# Tuning a nanobody against an HPt domain protein

The target is an HPt domain-containing protein from Chlorobiaceae.

Target sequence: MKHWLKKDRTGEQESHHSESSGHSLQVFNYNDFLDRVMGDKELAMSILEEFTELIGQHAEKLRQAVESGDHETVRQIGHMIKGESGNISAPALYESAYAMEKSGKTQDRAEQQALLPTLLENIETLKKVIRETVQKRSR

Starting nanobody, numbered sequentially along the chain: QLQLVESGGGLVQAGGSMRLSCAASGFKLGDISGWHRQAPGKQRELVAKIRGGKTDYDDSVKGRFTISRDNTKNTVYLQMNSLKVEDTAVYYCAAAVVGFMDVDQYWGQGTQVTVSS

Here is the predicted structure of the unmutated complex.
Amino acid sequence: MKHWLKKDRTGEQESHHSESSGHSLQVFNYNDFLDRVMGDKELAMSILEEFTELIGQHAEKLRQAVESGDHETVRQIGHMIKGESGNISAPALYESAYAMEKSGKTQDRAEQQALLPTLLENIETLKKVIRETVQKRSR
Amino acid sequence: QLQLVESGGGLVQAGGSMRLSCAASGFKLGDISGWHRQAPGKQRELVAKIRGGKTDYDDSVKGRFTISRDNTKNTVYLQMNSLKVEDTAVYYCAAAVVGFMDVDQYWGQGTQVTVSS
């Protein structure tokens, strides 16, 4: 089930009282990602390689935008990282990026500064997992 | 409107042949497209896929089915030869388009293929 993606894709957010599960979000769901590309491992690996390059560039630009107080750039980069994370089924980073995007919209620099260390750490963890996956599957 | 439209299904005798077509309307077929099928009471399964001229097939159809793509017609085909009763299913065309917001999957409405003995 693509529950977490459907919430963001529809643009419809219903205010409803639901209990949070309390479970931590996955770093990377390789099987879900592979299914989206019809089990094509070569395409999956190509996308993952492109992702690791792109996400590193966005992380550096995000750091600079937060430090300079550039709220619109924070919103834009948060949006891009959210999209990139959705493409590869990376829920933990997706939610961190969504929170960052919102903090850019609300021009809340304190929130941006609070979110940034965890988001950057999530990116580095994700890149490591992806590299290990690509190296294992490239044979 | 963005859609995949299948055609070519129907009734055929075992040992016969049939060609399915799937045309994309409102968007250009991405790098990967394919065919799935769902027999009554069974899960949908990938039958064939094509990416950049590379093809891959389920073992049950290798040597009998051929997937191909005509980019000038924005259409993907499934040629089915030596059909067996076990090939009876609803056949679905699919495409995947990778974007920054999501991996967009498109599905056709399905076309019934019935193989009689």
């Amino acid at each position: 089930m693509k529950h977490w993606l459907k919430k963001d894709r529809t643009g419809e957010q219903e205010s409803h009282h639901s209990e949070s599960s309390g479970h931590s979000l996955q770093v990377f769901n390789y099987n879900d990602f592979l299914d989206r590309v019809m089990g094509d491992k070569e395409l999956a690996m190509s996308i993952l390689e492109e992702f690791t390059e792109l996400i590193g560039q966005h992380a550096e630009k995000l750091r600079q935008a937060v430090e300079s107080g550039d709220h619109e750039t924070v919103r834009q980069i948060g949006h891009m990282i959210k999209g990139e994370s959705g493409n590869i089924s990376a829920p933990a980073l997706y939610e961190s990026a969504y929170a960052m995007e919102k903090s850019g919209k609300t021009q809340d620099r304190a929130e941006q500064q609070a979110l940034l260390p965890t988001l950057l750490e999530n990116i580095e963890t994700l890149k490591k997992v992806i590299r290990e996956t690509v190296q294992k599957r490239s044979r | 409107q963005l859609q995949l439209v299948e055609s070519g299904g129907g009734l055929v005798q075992a040992g016969g042949s049939m060609r399915l077509s799937c045309a994309a309307s409102g968007f250009k077929l991405g790098d990967i497209s394919g065919w799935h099928r769902q027999a009554p009471g069974k899960q949908r399964e990938l039958v064939a896929k094509i990416r950049g001229g590379k093809t891959d097939y389920d073992d049950s159809v290798k040597g009998r089915f051929t997937i191909s793509r005509d980019n000038t017609k924005n259409t993907v085909y499934l040629q089915m030869n030596s059909l067996k009763v076990e090939d009876t299913a609803v056949y679905y065309c699919a495409a995947a388009v990778v974007g920054f917001m999501d991996v967009d999957q498109y599905w056709g409405q399905g076309t019934q293929v019935t193989v009689s003995s």

Every structure and binding outcome here is computed rather than measured.

## 1. M101L

Introduce M101L and what you get is essentially no shift in predicted binding. In the binder's CDR3 loop, M101 only grazes target N87. Leucine rests against target E50, F51, L54 and E84 and makes a backbone hydrogen bond to N87, which binder D102 now also touches. The added contacts bring no clear benefit, so the starting design stays.

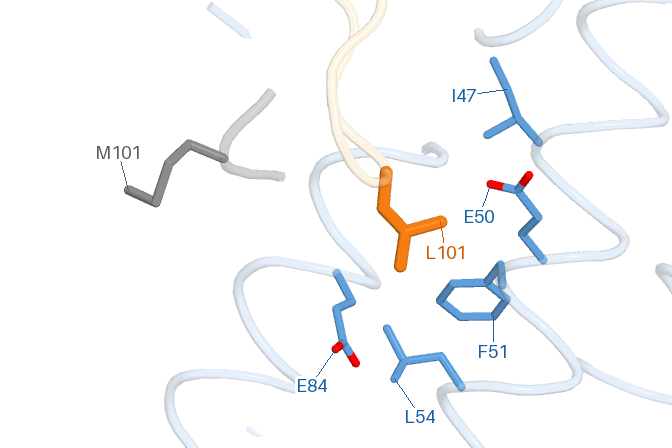
M101L near target I47, E50, F51, L54 and E84, with the old binder laid onto the new pose (old side chain gray, new one orange, target residues blue). Each close-up shows one of several predicted models, with close polar atoms joined by dashes; the description keeps to bonds found in a majority of the models.

## 2. R51M and A95F

The variant with R51M and A95F is predicted to have lower affinity. R51, in CDR2, forms salt bridges with target D40 and E42 and leans on L43, while A95, in CDR3, lightly touches target M38. The mutant cannot be placed reliably on the target. Losing the positive charge is a plausible cause, though the bulky phenylalanine may contribute. Neither mutation is kept.

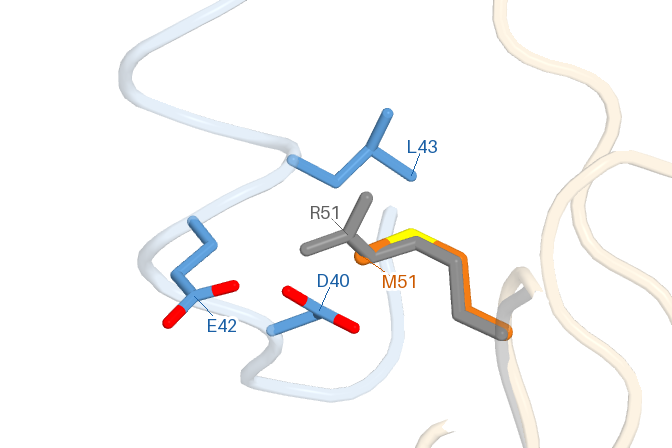
R51M near target D40, E42 and L43, with the variant laid onto the earlier design's pose.

## 3. G99L and V103Q

With G99L and V103Q, the binder is expected to hold the target less tightly. In CDR3, G99 has no lasting target contact, and V103 just brushes target R36 and N87. No dependable bound arrangement emerges for the mutant. Leucine may restrict a loop that needs glycine's flexibility, or glutamine may be too polar for its site. Both are dropped.

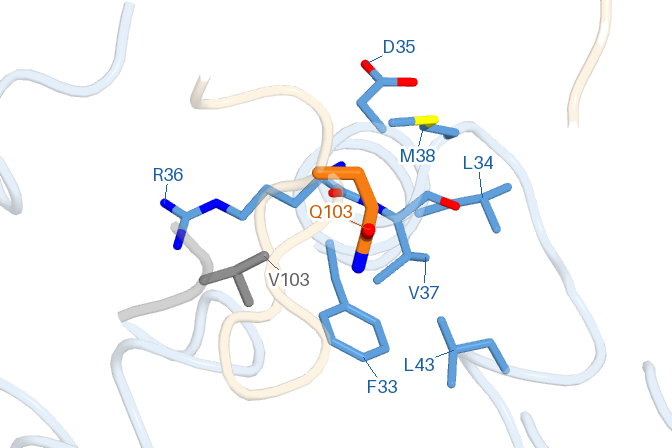
V103Q near target F33, R36, V37 and M38, with the variant laid onto the earlier design's pose.

## 4. R51H and K54I

Next come R51H and K54I, and this design is predicted to bind more weakly than the best design so far. In CDR2, R51 pairs with target D40 and E42, and K54 also pairs with that E42. Mostly neutral histidine and nonpolar isoleucine probably leave this acidic patch short of partners, though the mutant's placement is too uncertain to tell. The starting design stays.

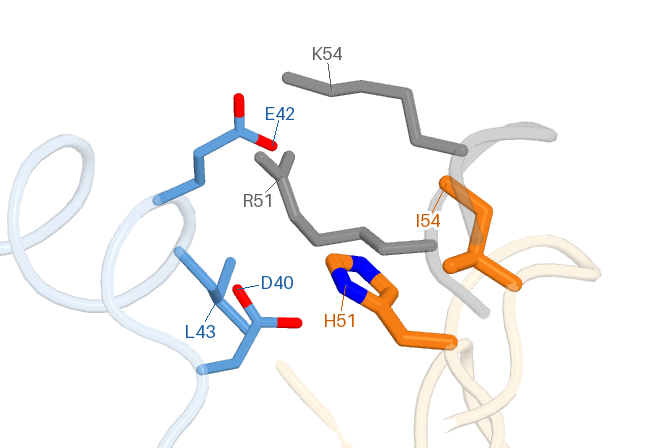
R51H and K54I near target D40, E42 and L43.

## 5. V103I

The binder bearing V103I is predicted to stick better than the best design so far. Where valine only skims target R36 and N87, isoleucine settles against both, reaches target F33 and makes a backbone hydrogen bond to N87. Binder M101 also gains contact with target M80. One extra carbon seems to fill space that valine leaves open, and V103I is carried forward.

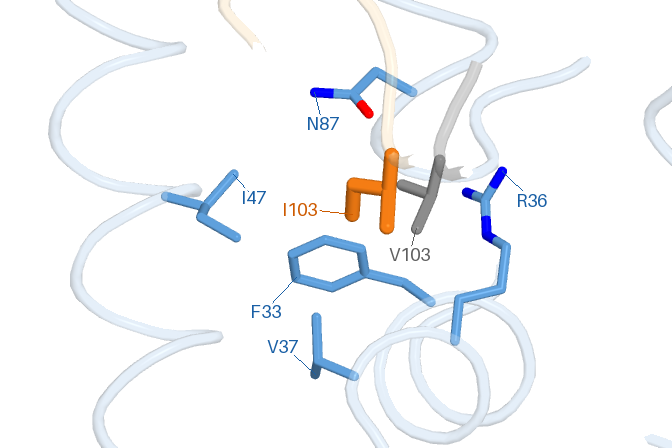
V103I near target F33, R36, V37, I47 and N87.

## 6. M101L and D102T

Introduce M101L and D102T, and predicted binding stays about level. Binder residue 101 trades target H79 and M80 for L54, E84 and a backbone hydrogen bond to N87. Its CDR3 neighbor D102 gives up a salt bridge with target K2, and the threonine only grazes target N87. Gains and losses may cancel, and neither mutation is kept.

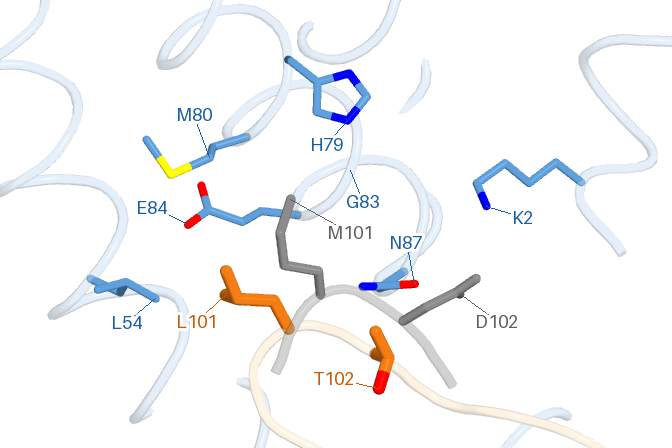
M101L and D102T near target K2, L54, H79, M80, E84 and N87.

## 7. K49Q and A94V

The variant with K49Q and A94V has far lower predicted affinity. K49, in CDR2, lies against target M38 and forms a salt bridge with target D40, while A94, in CDR3, just reaches that methionine. The mutant has no trustworthy position on the target. Glutamine cannot supply the charge, and valine may crowd its surroundings, but the two effects cannot be separated. Both mutations are dropped.

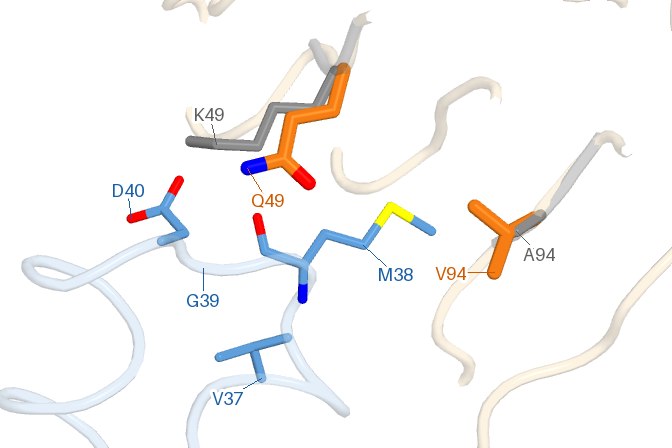
K49Q and A94V near target V37, M38, G39 and D40, with the variant laid onto the earlier design's pose.

## 8. Q105D

With Q105D, the binder is modelled as holding the target less tightly. Q105, in CDR3, rests against target R36, so a negative charge might seem a natural partner. Yet the mutant yields no reliable complex. Perhaps glutamine's longer, neutral side chain fits in a way aspartate cannot. Q105 stays.

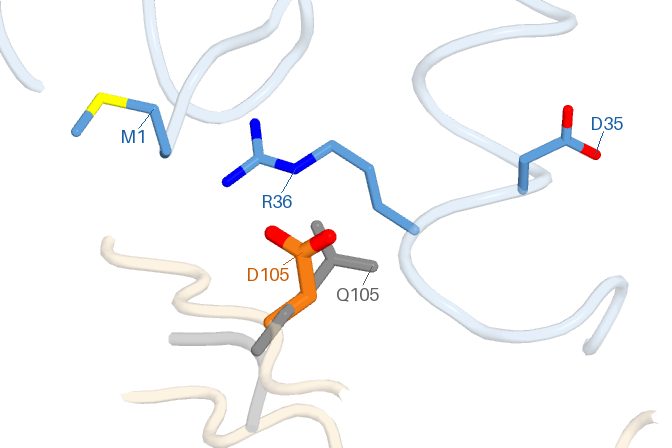
Q105D near target M1, D35 and R36.

## 9. A96V and D102K

Next are A96V and D102K, and this design is predicted to bind more strongly than the best design so far. In CDR3, A96 hardly reaches target R36 and M38, whereas valine nestles against V37 and M38. D102K gives up the salt bridge with target K2 and only brushes N87.

Binder I32 also gains target V37, and binder M101 gains target E84 and a backbone hydrogen bond to N87. Better hydrophobic packing is a reasonable explanation, but neither mutation is tested alone. Both are carried forward.

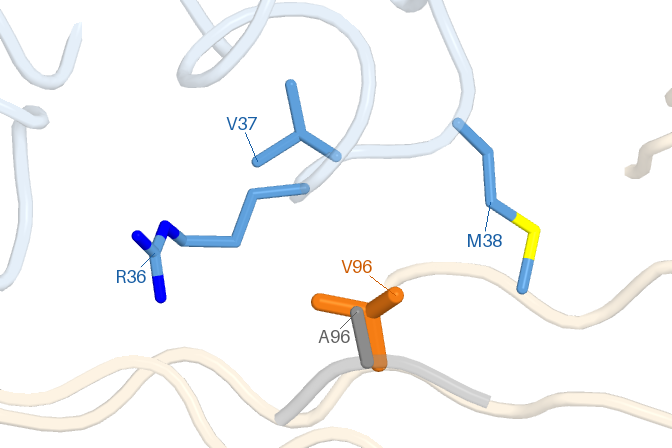
A96V near target R36, V37 and M38.

## 10. M101L

Bearing M101L, the updated binder is expected to stick about as well as the best design so far. Methionine and leucine both lie against target E84 and make the backbone hydrogen bond to target N87. They appear to do the same job here, and M101 stays.

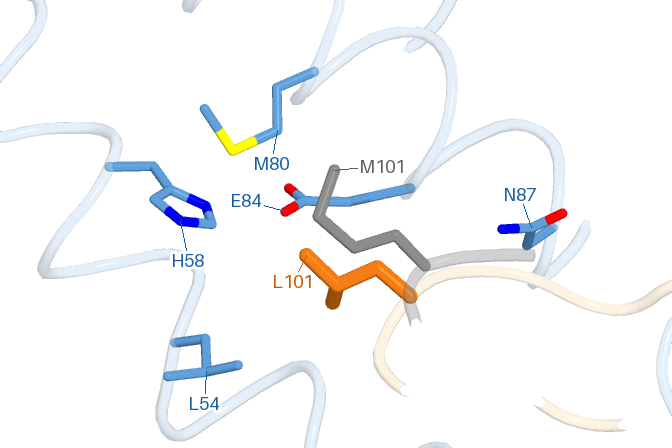
M101L near target L54, H58, M80, E84 and N87.

## 11. F100G and M101L

Introduce F100G and M101L, and what you get is an improvement in predicted binding. In CDR3, F100 rests on target L54, while its glycine replacement merely skims target E50. Binder L101 keeps the contacts with target E84 and N87 and adds E50, F51 and L54. Binder I103 trades its packing on target N87 for V37.

Since M101L alone changes little in design 10, the gain seems to need F100G, which may let the loop settle more comfortably. Leucine's contacts cannot be the whole explanation, because design 1 has the same ones without a gain. Both mutations are carried forward.

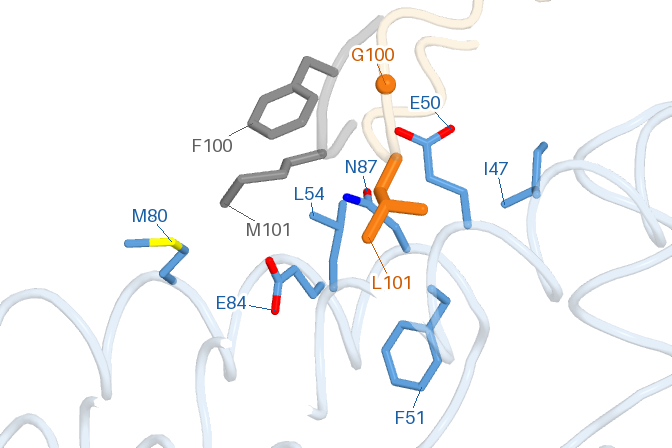
F100G and M101L near target E50, F51, L54, E84 and N87.

## 12. I32V

The I32V variant is predicted to roughly preserve affinity. I32, in CDR1, touches target V37, M38, D40 and L43, and the shorter valine keeps only M38 and D40. Binder V98 picks up target L43, which may compensate. I32 stays.

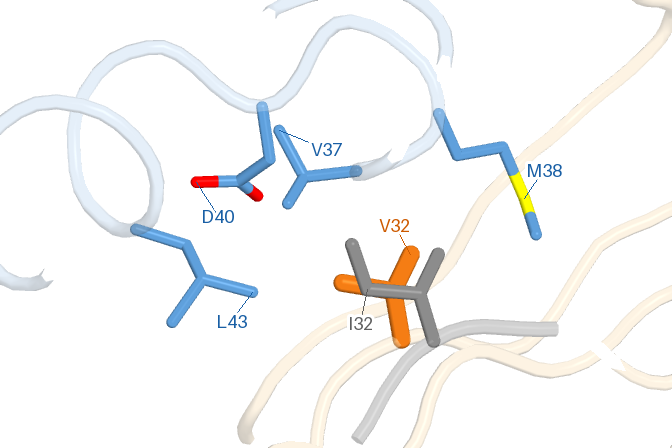
I32V near target V37, M38, D40 and L43.

## 13. K102L and Q105D

With K102L and Q105D, the binder is expected to grip the target less tightly. Binder residue 102 grazes target N87 either way. D105 forms a salt bridge with target R36, but loses glutamine's packing there and its hydrogen bond to that residue's backbone. Binder I103 leaves target F33 and V37, gaining contact with N87 and a backbone hydrogen bond to R36.

Together with design 8, this suggests that a charge pair does not make up for glutamine's fit. Neither mutation is kept.

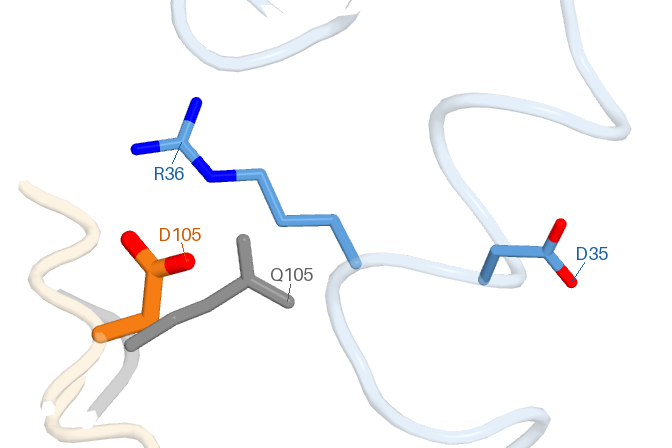
Q105D near target D35 and R36.

## 14. G30K and D102 restored (K102D)

Now take G30K and K102D: this design is predicted to bind about as strongly as the best design so far. Position 30, in CDR1, makes no persistent target contact as glycine or lysine. Binder D102 adds a hydrogen bond to target N87, perhaps worth little where water competes for it. Neither mutation is carried forward.

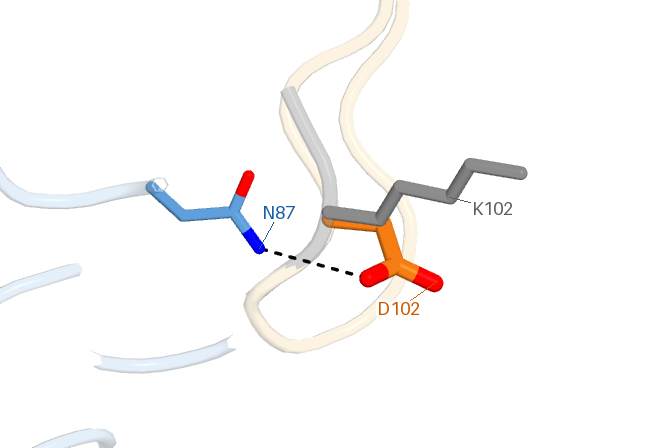
K102D near target N87.

## 15. I32V and K102D

The binder bearing I32V and K102D is modelled as sticking about as well as the best design so far. V32 retains only target M38, and binder D102 just brushes target N87. Binder R51 loses its packing against target D40, while binder V98 again reaches target L43. Both mutated positions seem forgiving, and the best design so far is unchanged.

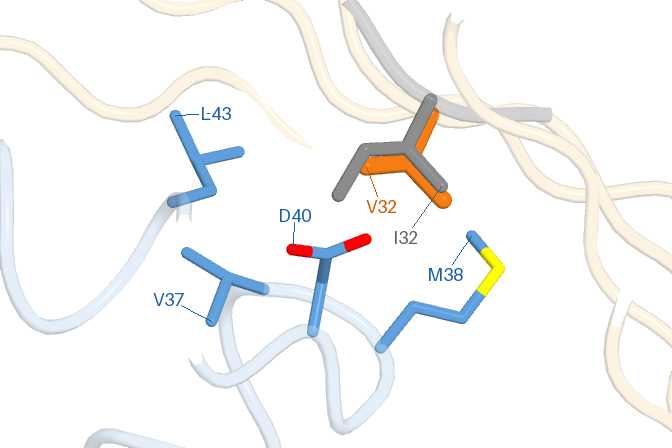
I32V near target V37, M38, D40 and L43.

## 16. R51Y and G100R

Introduce R51Y and G100R, and what you get is a steep decline in predicted binding. Tyrosine keeps target L43 but loses the salt bridges with D40 and E42. Binder L46, in the framework, loses target M38, and binder I103 loses target V37.

A new salt bridge from R100 to target E50 and a hydrogen bond from binder K49 to the backbone of target M38 apparently cannot compensate. Losing R51 is a likely cause, in line with designs 2 and 4, though bulk at position 100 may also hurt. Both mutations are dropped.

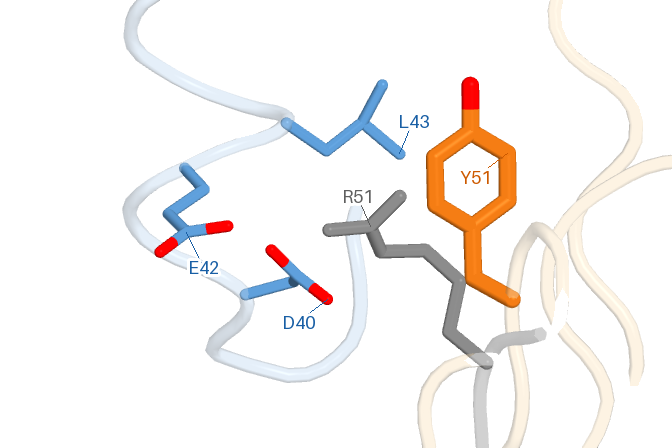
R51Y near target D40, E42 and L43.

## The best design overall

Design 11 is the best overall, carrying A96V, F100G, M101L, D102K and V103I. It is predicted to bind far better than the start, with moderate confidence in the modelled interface.

Final sequence: QLQLVESGGGLVQAGGSMRLSCAASGFKLGDISGWHRQAPGKQRELVAKIRGGKTDYDDSVKGRFTISRDNTKNTVYLQMNSLKVEDTAVYYCAAVVVGGLKIDQYWGQGTQVTVSS

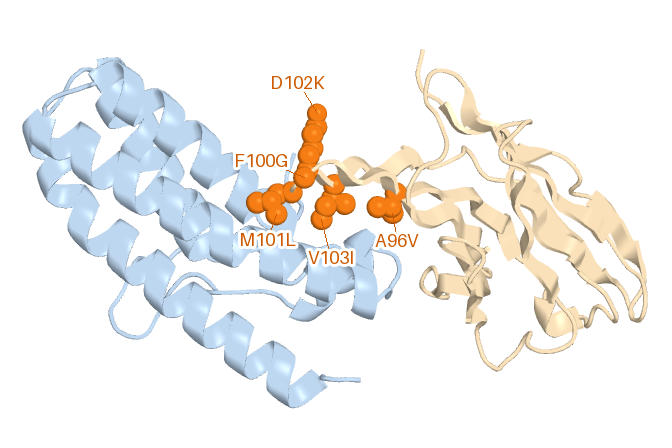
The final complex, with the target pale blue, the binder pale orange and side chains that differ from the start as orange spheres.

## What this target wants from a binder

The predictions favor positive charge in CDR2, with K49 and R51 facing the target's acidic patch at D40 and E42. Every design that replaces either one fares worse, although each also carries a second mutation.

They also favor close, largely hydrophobic packing. Binder I32, H36, L46 and V96 gather around target M38, and binder V98 meets target I47. Isoleucine at binder position 103 covers target F33, V37 and I47, and V103I is the only mutation that improves predicted binding when made alone. Binder L101 lies across target E50, F51, L54 and E84, and does best beside a glycine at 100.

At binder position 105, the predictions prefer glutamine to aspartate against target R36. Binder positions 30, 32 and 102 appear more tolerant. The changes to avoid are stripping charge from CDR2 and trading a snug fit for a new salt bridge.